The target was a BLUF domain-containing protein from Asticcacaulis.

Target sequence: MLCRLIYTSRYVPGNRGPLSDFRGIVESSRANNYVHHVTGFLFFDKHNFLQVLEGNGLAIDTIFERLQRDIRHTDIAVIARSRIAKRRFSVWAMGGAVRSPKQDRVFAEYGIFDDFPDILPEEAIVDFCEDILKLEEVRSRSRVINLMGDAEIMGLRTMAYRQNVELSK

Starting minibinder sequence: MTEEEKERILAKAKFFKKFLKKEGILKEEVKPETLMKYMKEFYKDIDFKNPDVAKAIIEAAKEAD

Here is the predicted structure of the unmutated complex.
């Protein structure tokens, strides 16, 4: 059964600064998500995280239990956990973005200027994250390259999982 | 309220109107009192008794999308 989990948490600074910490978190999330056939998006404003995870409900629960033990964040709050018919973040094992002034127009379009996006309705959070991801992909060739190639992600297993999602529509 | 605060409430009301229309909750013609009702249920930190807030919601409800 395909599910989505949306949660927020508070960043716990490490020794390397927020941008390096963010990159490390995204890299470890990609590895864990790949193994569990989970996809998602991580948003960071240097103080708080907003994460969207999509995949099998048991797989999400396994990843979320591990995330609760991660010392790089605290004050974890679940916004929503719901059944979904189709993934919205299907290309990336974990996409990510750090809040920057380039995103101000997207924030204004959602009426959230200086606020963290967790104050949006659940469906709007997902739309917001997609808009941020699209903005970042256009502006950064390295983020376009950060698509985990389905062939490199043991494409046969990924293809089988995605085929099951397509058949279950 | 400052002019910045007024613009932020207006943007929030415009966003929320569009969101509710997309979700099928609001119809094509939007009455300000209906928009305010739904905003009150969702935005707990807005002072809806402030006349500047009411003006922003009226403006958002009248604006063509």
């Amino acid at each position: 059964m395909l599910c989505r989990l949306i949660y927020t948490s508070r960043y716990v600074p490490g020794n390397r600064g927020p941008l390096s910490d963010f990159r490390g978190i995204v890299e470890s999330s990609r590895a864990n998500n790949y193994v569990h056939h989970v996809t998602g998006f991580l948003f960071f404003d240097k103080h708080n995280f907003l994460q969207v995870l999509e995949g099998n409900g048991l797989a999400i629960d396994t990843i979320f239990e591990r995330l609760q033990r991660d010392i790089r964040h605290t004050d974890i709050a679940v916004i929503a956990r719901s059944r979904i018919a189709k993934r919205r973040f299907s290309v990336w094992a974990m996409g990510g973005a750090v809040r920057s002034p380039k995103q101000d127009r997207v924030f204004a379009e959602y009426g959230i200027f200086d606020d963290f996006p967790d104050i949006l309705p659940e469906e709007a959070i997902v739309d917001f994250c997609e808009d941020i991801l699209k903005l970042e992909e256009v502006r950064s060739r390295s983020r376009v390259i950060n698509l985990m190639g389905d062939a490199e992600i043991m494409g046969l297993r990924t293809m089988a999982y995605r085929q099951n999602v397509e058949l279950s529509k | 309220m400052t002019e910045e605060e007024k613009e932020r409430i207006l943007a929030k009301a415009k966003f929320f109107k569009k969101f509710l229309k997309k979700e099928g909750i609001l119809k094509e013609e939007v009455k300000p009192e209906t928009l305010m009702k739904y905003m009150k249920e969702f935005y707990k930190d807005i002072d809806f008794k402030n006349p500047d807030v009411a003006k922003a919601i009226i403006e958002a409800a009248k604006e063509a999308d």

All structures and binding outcomes here are predictions drawn from modelled interfaces, not measurements.

The first variant made two replacements in the starting binder, K14->R in helix 1 and F42->V in helix 2, and predicted affinity increased. Neither residue at position 14 touched the target consistently. F42 had rested against target L120 and P121, whereas the smaller valine met target I119. Binder F16 now reached P121, K12 settled against target F113, and Y43 took over from K12 in hydrogen bonding to the backbone of target G111. Removing the ring may have let the binder seat differently, though neither replacement was tested alone. This variant became the reference, the best design so far and the basis for further replacements.

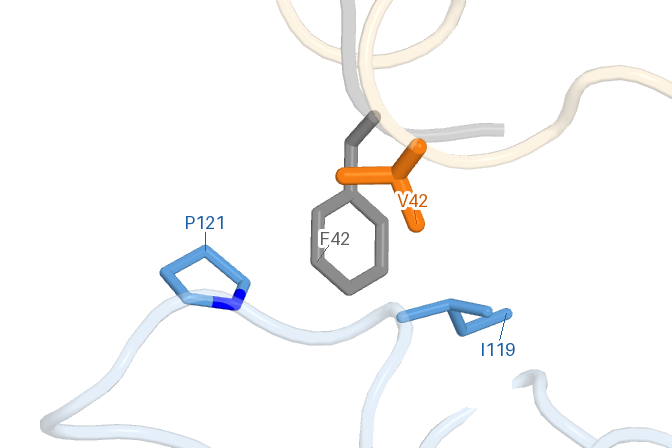
Binder F42->V near target I119 and P121, with the old binder overlaid on the new pose, the old side chain gray, the new one orange and target residues blue. Throughout, dashed lines are the polar contacts of just the one model drawn; a bond that most other predictions lack is treated as absent in the text.

Combining K22->R with V42->W made the modelled interaction much weaker. In the reference, K22 on helix 1 formed a salt bridge with target D127 and V42 touched target I119, but the variant could not be placed reliably. Tryptophan may have been too bulky for a site that accommodated valine, although the arginine could also have contributed.

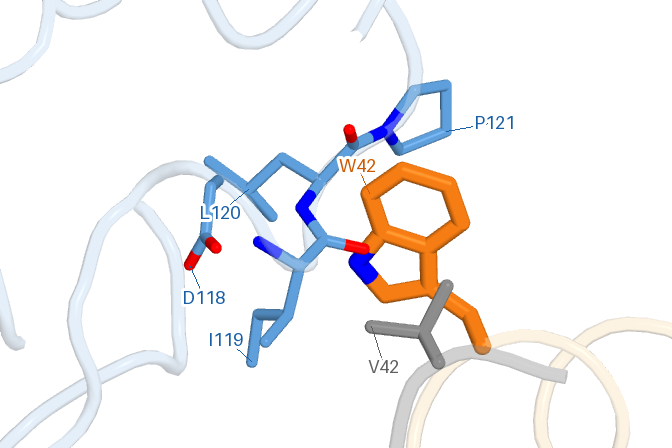
V42->W overlaid on the reference pose, beside target D118, I119, L120 and P121.

E23->F, in helix 1, underperformed in silico. Both side chains lay against target E123, so the replacement separated two acids but found no new partner. An aromatic ring was perhaps a poor match for that charged patch.

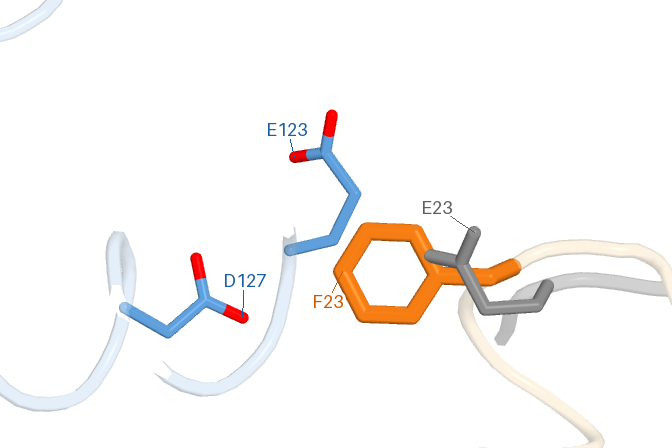
E23->F with target E123 and D127.

The loop replacements Y43->R and D45->N were together expected to hurt badly. Y43 had hydrogen bonded to the backbone of target G111 and leaned on G111 and I119, while D45 sat near the like-charged target D115. No dependable binding mode emerged. Losing the tyrosine's contacts plausibly outweighed any relief of repulsion, but the two effects were not separated.

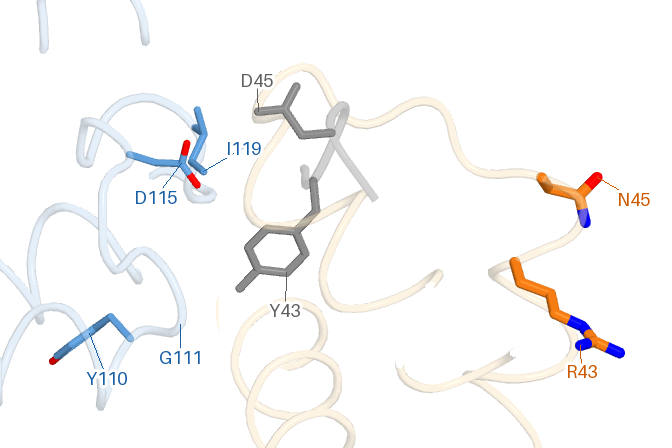
Y43->R and D45->N on the reference pose, with target Y110, G111, D115 and I119.

With R8->S alone, predicted affinity decreased sharply. This helix 1 arginine had lain against target F113 and formed a salt bridge with target D114, and without it the binder's placement became uncertain. Serine probably lacked the reach for either contact, having none of the long aliphatic stem that can cover an aromatic ring.

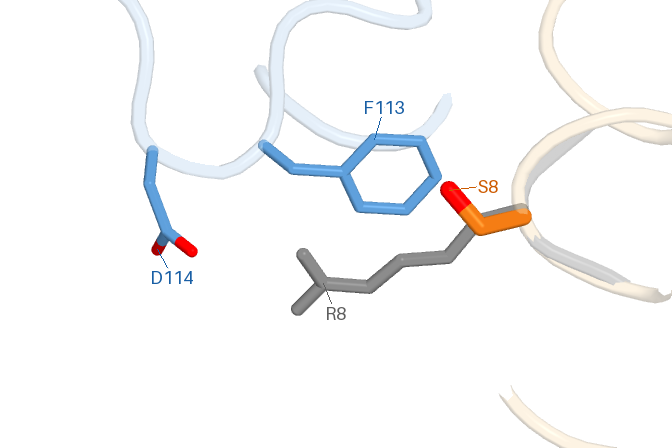
R8->S on the reference pose, next to target F113 and D114.

F19->T, also in helix 1, was far inferior by the score. The phenylalanine had spanned target P121, E123 and A124, and the variant gave no trustworthy complex. A small polar side chain presumably left the nonpolar surfaces of the proline and alanine uncovered.

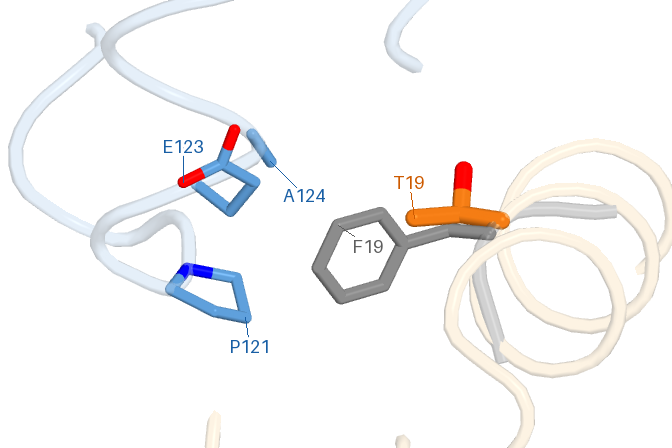
F19->T on the reference pose, facing target P121, E123 and A124.

A variant carrying R8->F and F15->V underperformed severely in silico. R8 had engaged target F113 and D114, and F15, in the middle of helix 1, had contacted target E109, Y110, L120 and A124. The new contacts could not be resolved. Valine offers less surface than phenylalanine and suits helices less well, while phenylalanine cannot form a salt bridge, so either replacement could have been responsible.

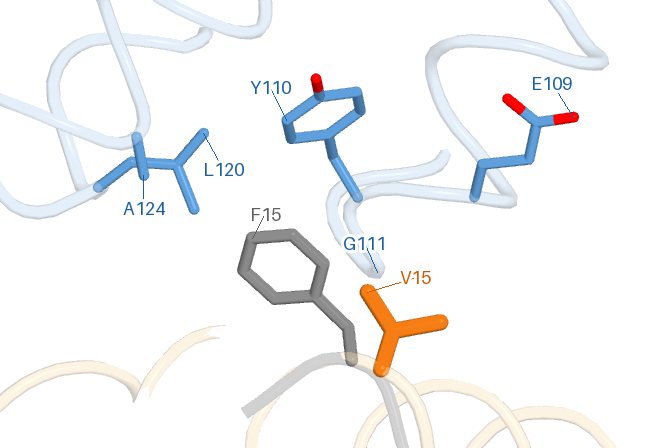
F15->V on the reference pose, among target E109, Y110, G111, L120 and A124.

The modelled interaction also became far weaker with F16->I, E23->R and V42->N. The original residues had touched target P121, E123 and I119, respectively, and the variant had no well-defined position on the target. Arginine might have complemented E123, but any such benefit was hidden. Asparagine beside the hydrophobic I119 was one possible liability among the three changes.

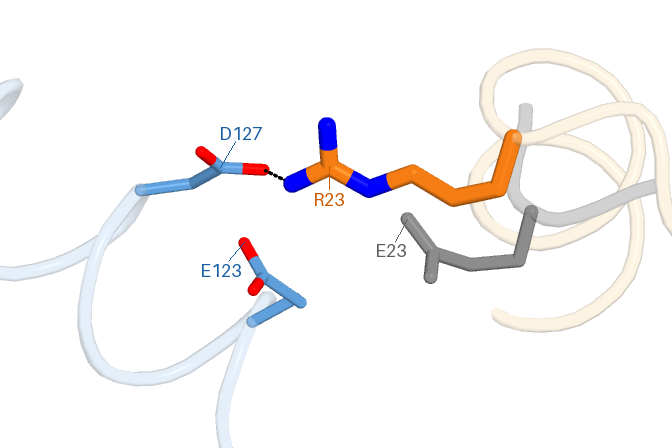
E23->R with target E123 and D127.

F16->M, in helix 1, outperformed the reference in silico. The phenylalanine had touched target P121, yet methionine made no lasting target contact. Instead, binder V42 gained a contact with target L120, and the hydrogen bond from binder Y43 moved from the backbone of target G111 to that of Y110. The benefit therefore seemed indirect, with a flexible side chain perhaps letting its neighbours fit better. This variant became the reference.

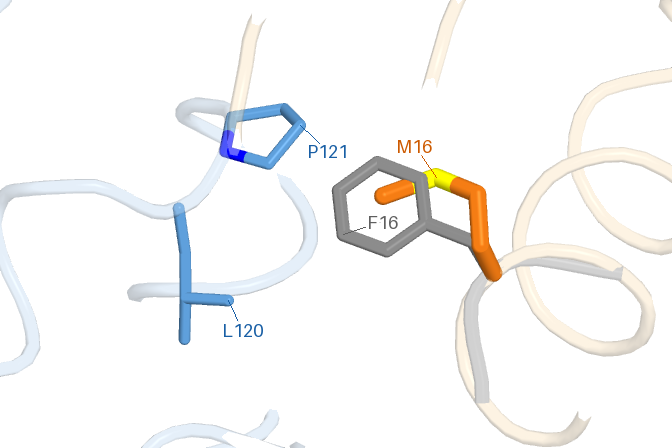
F16->M near target L120 and P121.

T34->D, in helix 2, brought a large decrease in predicted affinity. T34 had no persistent contact with the target and the variant could not be positioned with confidence, so the contacts did not explain the result. Aspartate may have disturbed the binder's own helix or charge balance.

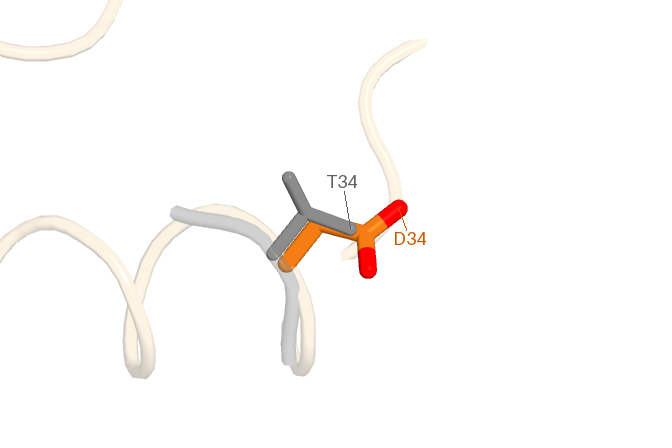
T34->D on the reference pose, with no target residue close enough to draw.

Together, F48->Y, I58->V and E63->K were far inferior by the score. I58 lay in helix 3 and the other two in loops, all without steady target contacts. The modelled complex became unreliable, for no reason visible at the interface, and the loss could not be assigned to one replacement.

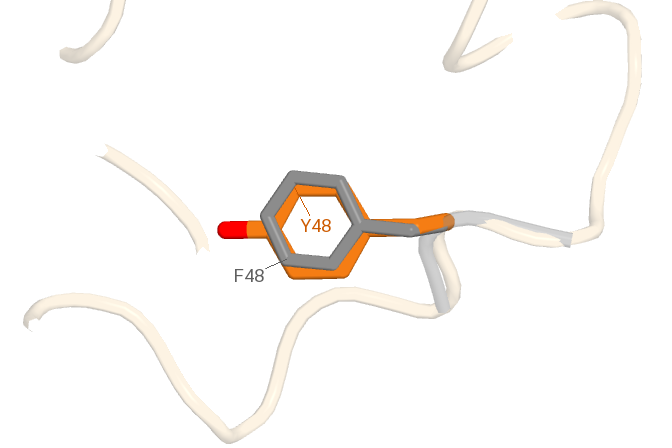
F48->Y on the reference pose, with no target residue in drawing range.

Pairing T34->D with I58->V was expected to hurt greatly. Neither position had engaged the target consistently, and the binding mode was again uncertain. Because T34->D had done comparable damage alone, this said little about valine at position 58.

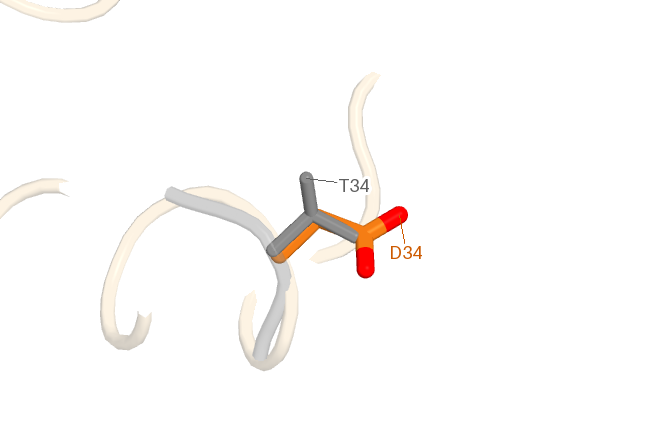
T34->D from the paired variant on the reference pose, with no target residue near enough to show.

On its own, E63->K made the modelled interaction much weaker. This loop residue near the binder's C-terminus had no regular partner on the target, and the variant yielded no credible placement, leaving the cause unclear. The charge reversal might have upset electrostatics within the binder, and it could have sufficed to explain the earlier loss with F48->Y and I58->V.

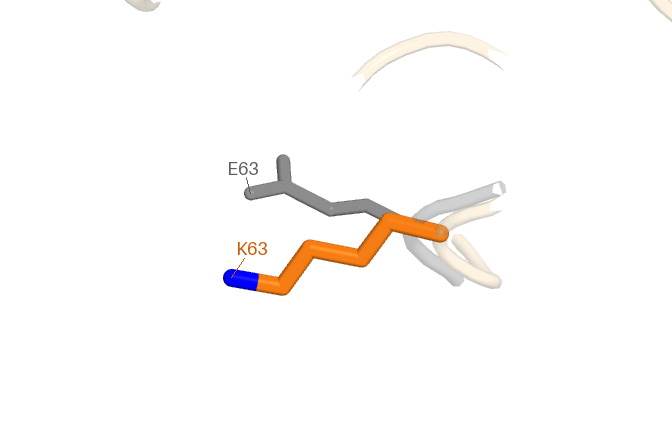
E63->K on the reference pose, with no target residue close enough to appear.

Predicted affinity increased with R8->K, V42->T and F48->Y. Lysine kept the contact with target F113 but lost the salt bridge to D114, suggesting that a long side chain mattered more at position 8 than that ion pair. V42 had by then been touching target I119, L120 and P121, whereas threonine, similar in shape but more polar, retained only L120. Binder F15 gained a contact with target A124, and Y48, like F48, had no stable target contact. No single replacement could be credited, and all three passed into the new reference.

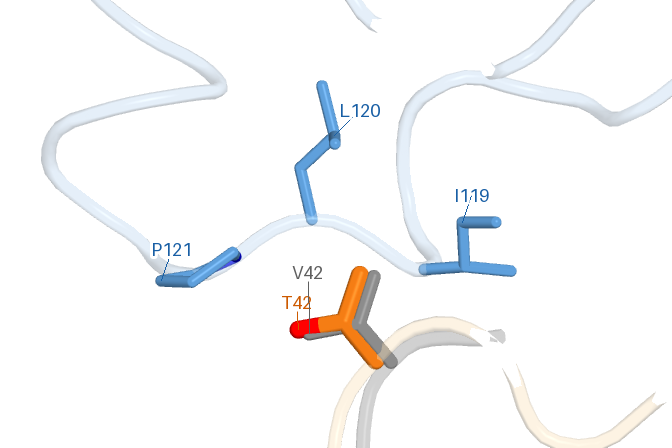
V42->T beside target I119, L120 and P121.

The combination of K8->N, F15->I and D45->N underperformed heavily in silico. In the reference, K8 lay against target F113, F15 covered target E109, Y110 and A124, and D45 remained near target D115. The variant's interface could not be established. As before, shortening position 8 or removing the ring at position 15 seemed the likely cause, while the effect of D45->N stayed unknown.

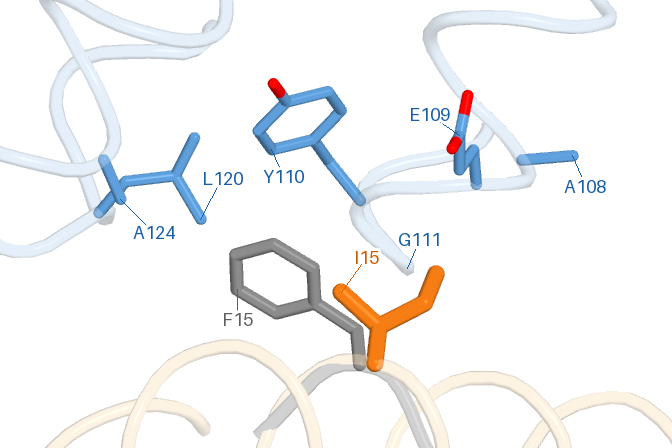
F15->I on the reference pose, among target A108, E109, Y110, G111, L120 and A124.

K12->G with F19->V decreased predicted affinity steeply. K12 had rested on target G111 and F113, and F19 on target P121, E123 and A124. No convincing complex was obtained. Both replacements removed contact surface from helix 1, and glycine may also have loosened the helix, so the reference stayed unchanged.

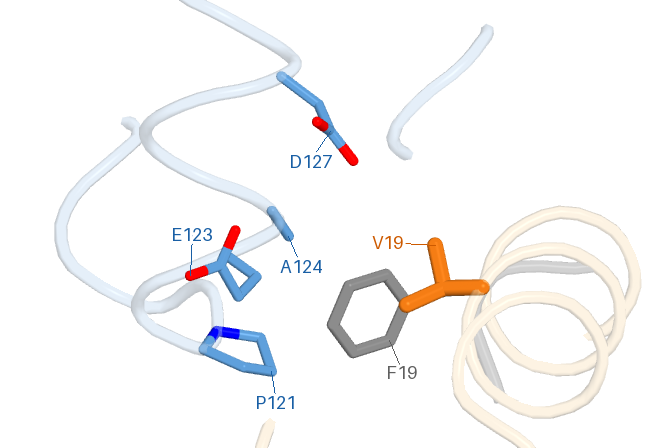
F19->V on the reference pose, with target P121, E123, A124 and D127.

The best design overall carried R8->K, K14->R, F16->M, F42->T and F48->Y relative to the start. It was far superior to the starting binder by the score, and its interface was predicted with confidence.

Final sequence: MTEEEKEKILAKARFMKKFLKKEGILKEEVKPETLMKYMKETYKDIDYKNPDVAKAIIEAAKEAD

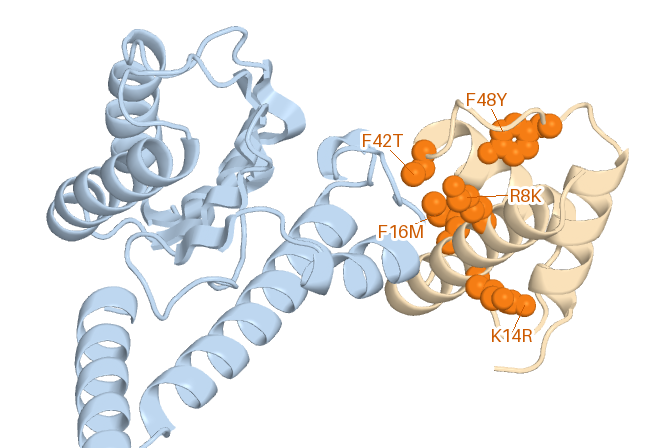
The whole final complex, with the target pale blue, the binder pale orange and side chains that differ from the start as orange spheres.

For this target, the predictions favored a binder whose first helix covered F113 and the surface around Y110, P121 and A124. Binder positions 8, 11 and 12 met target F113, with a long lysine or arginine preferred at 8. Phenylalanine was favored at binder positions 15 and 19, although only 19 was tested alone. Binder K22 supplied a salt bridge to target D127, and Y43 added packing and a hydrogen bond to the target backbone, though each was replaced only in combination. The leading designs had a small branched valine or threonine at position 42, facing target I119 or L120, and methionine was preferred to phenylalanine at 16.

The predictions argued against short side chains at binder positions 8 and 19, phenylalanine at 23 and, less certainly, smaller residues at 12 and 15 or tryptophan or asparagine at 42. They also disfavored T34->D and E63->K, so positions without target contacts were not automatically free to change. Binder E23 and D45 remained near target E123 and D115, but no variant that removed either like-charge pairing increased predicted affinity.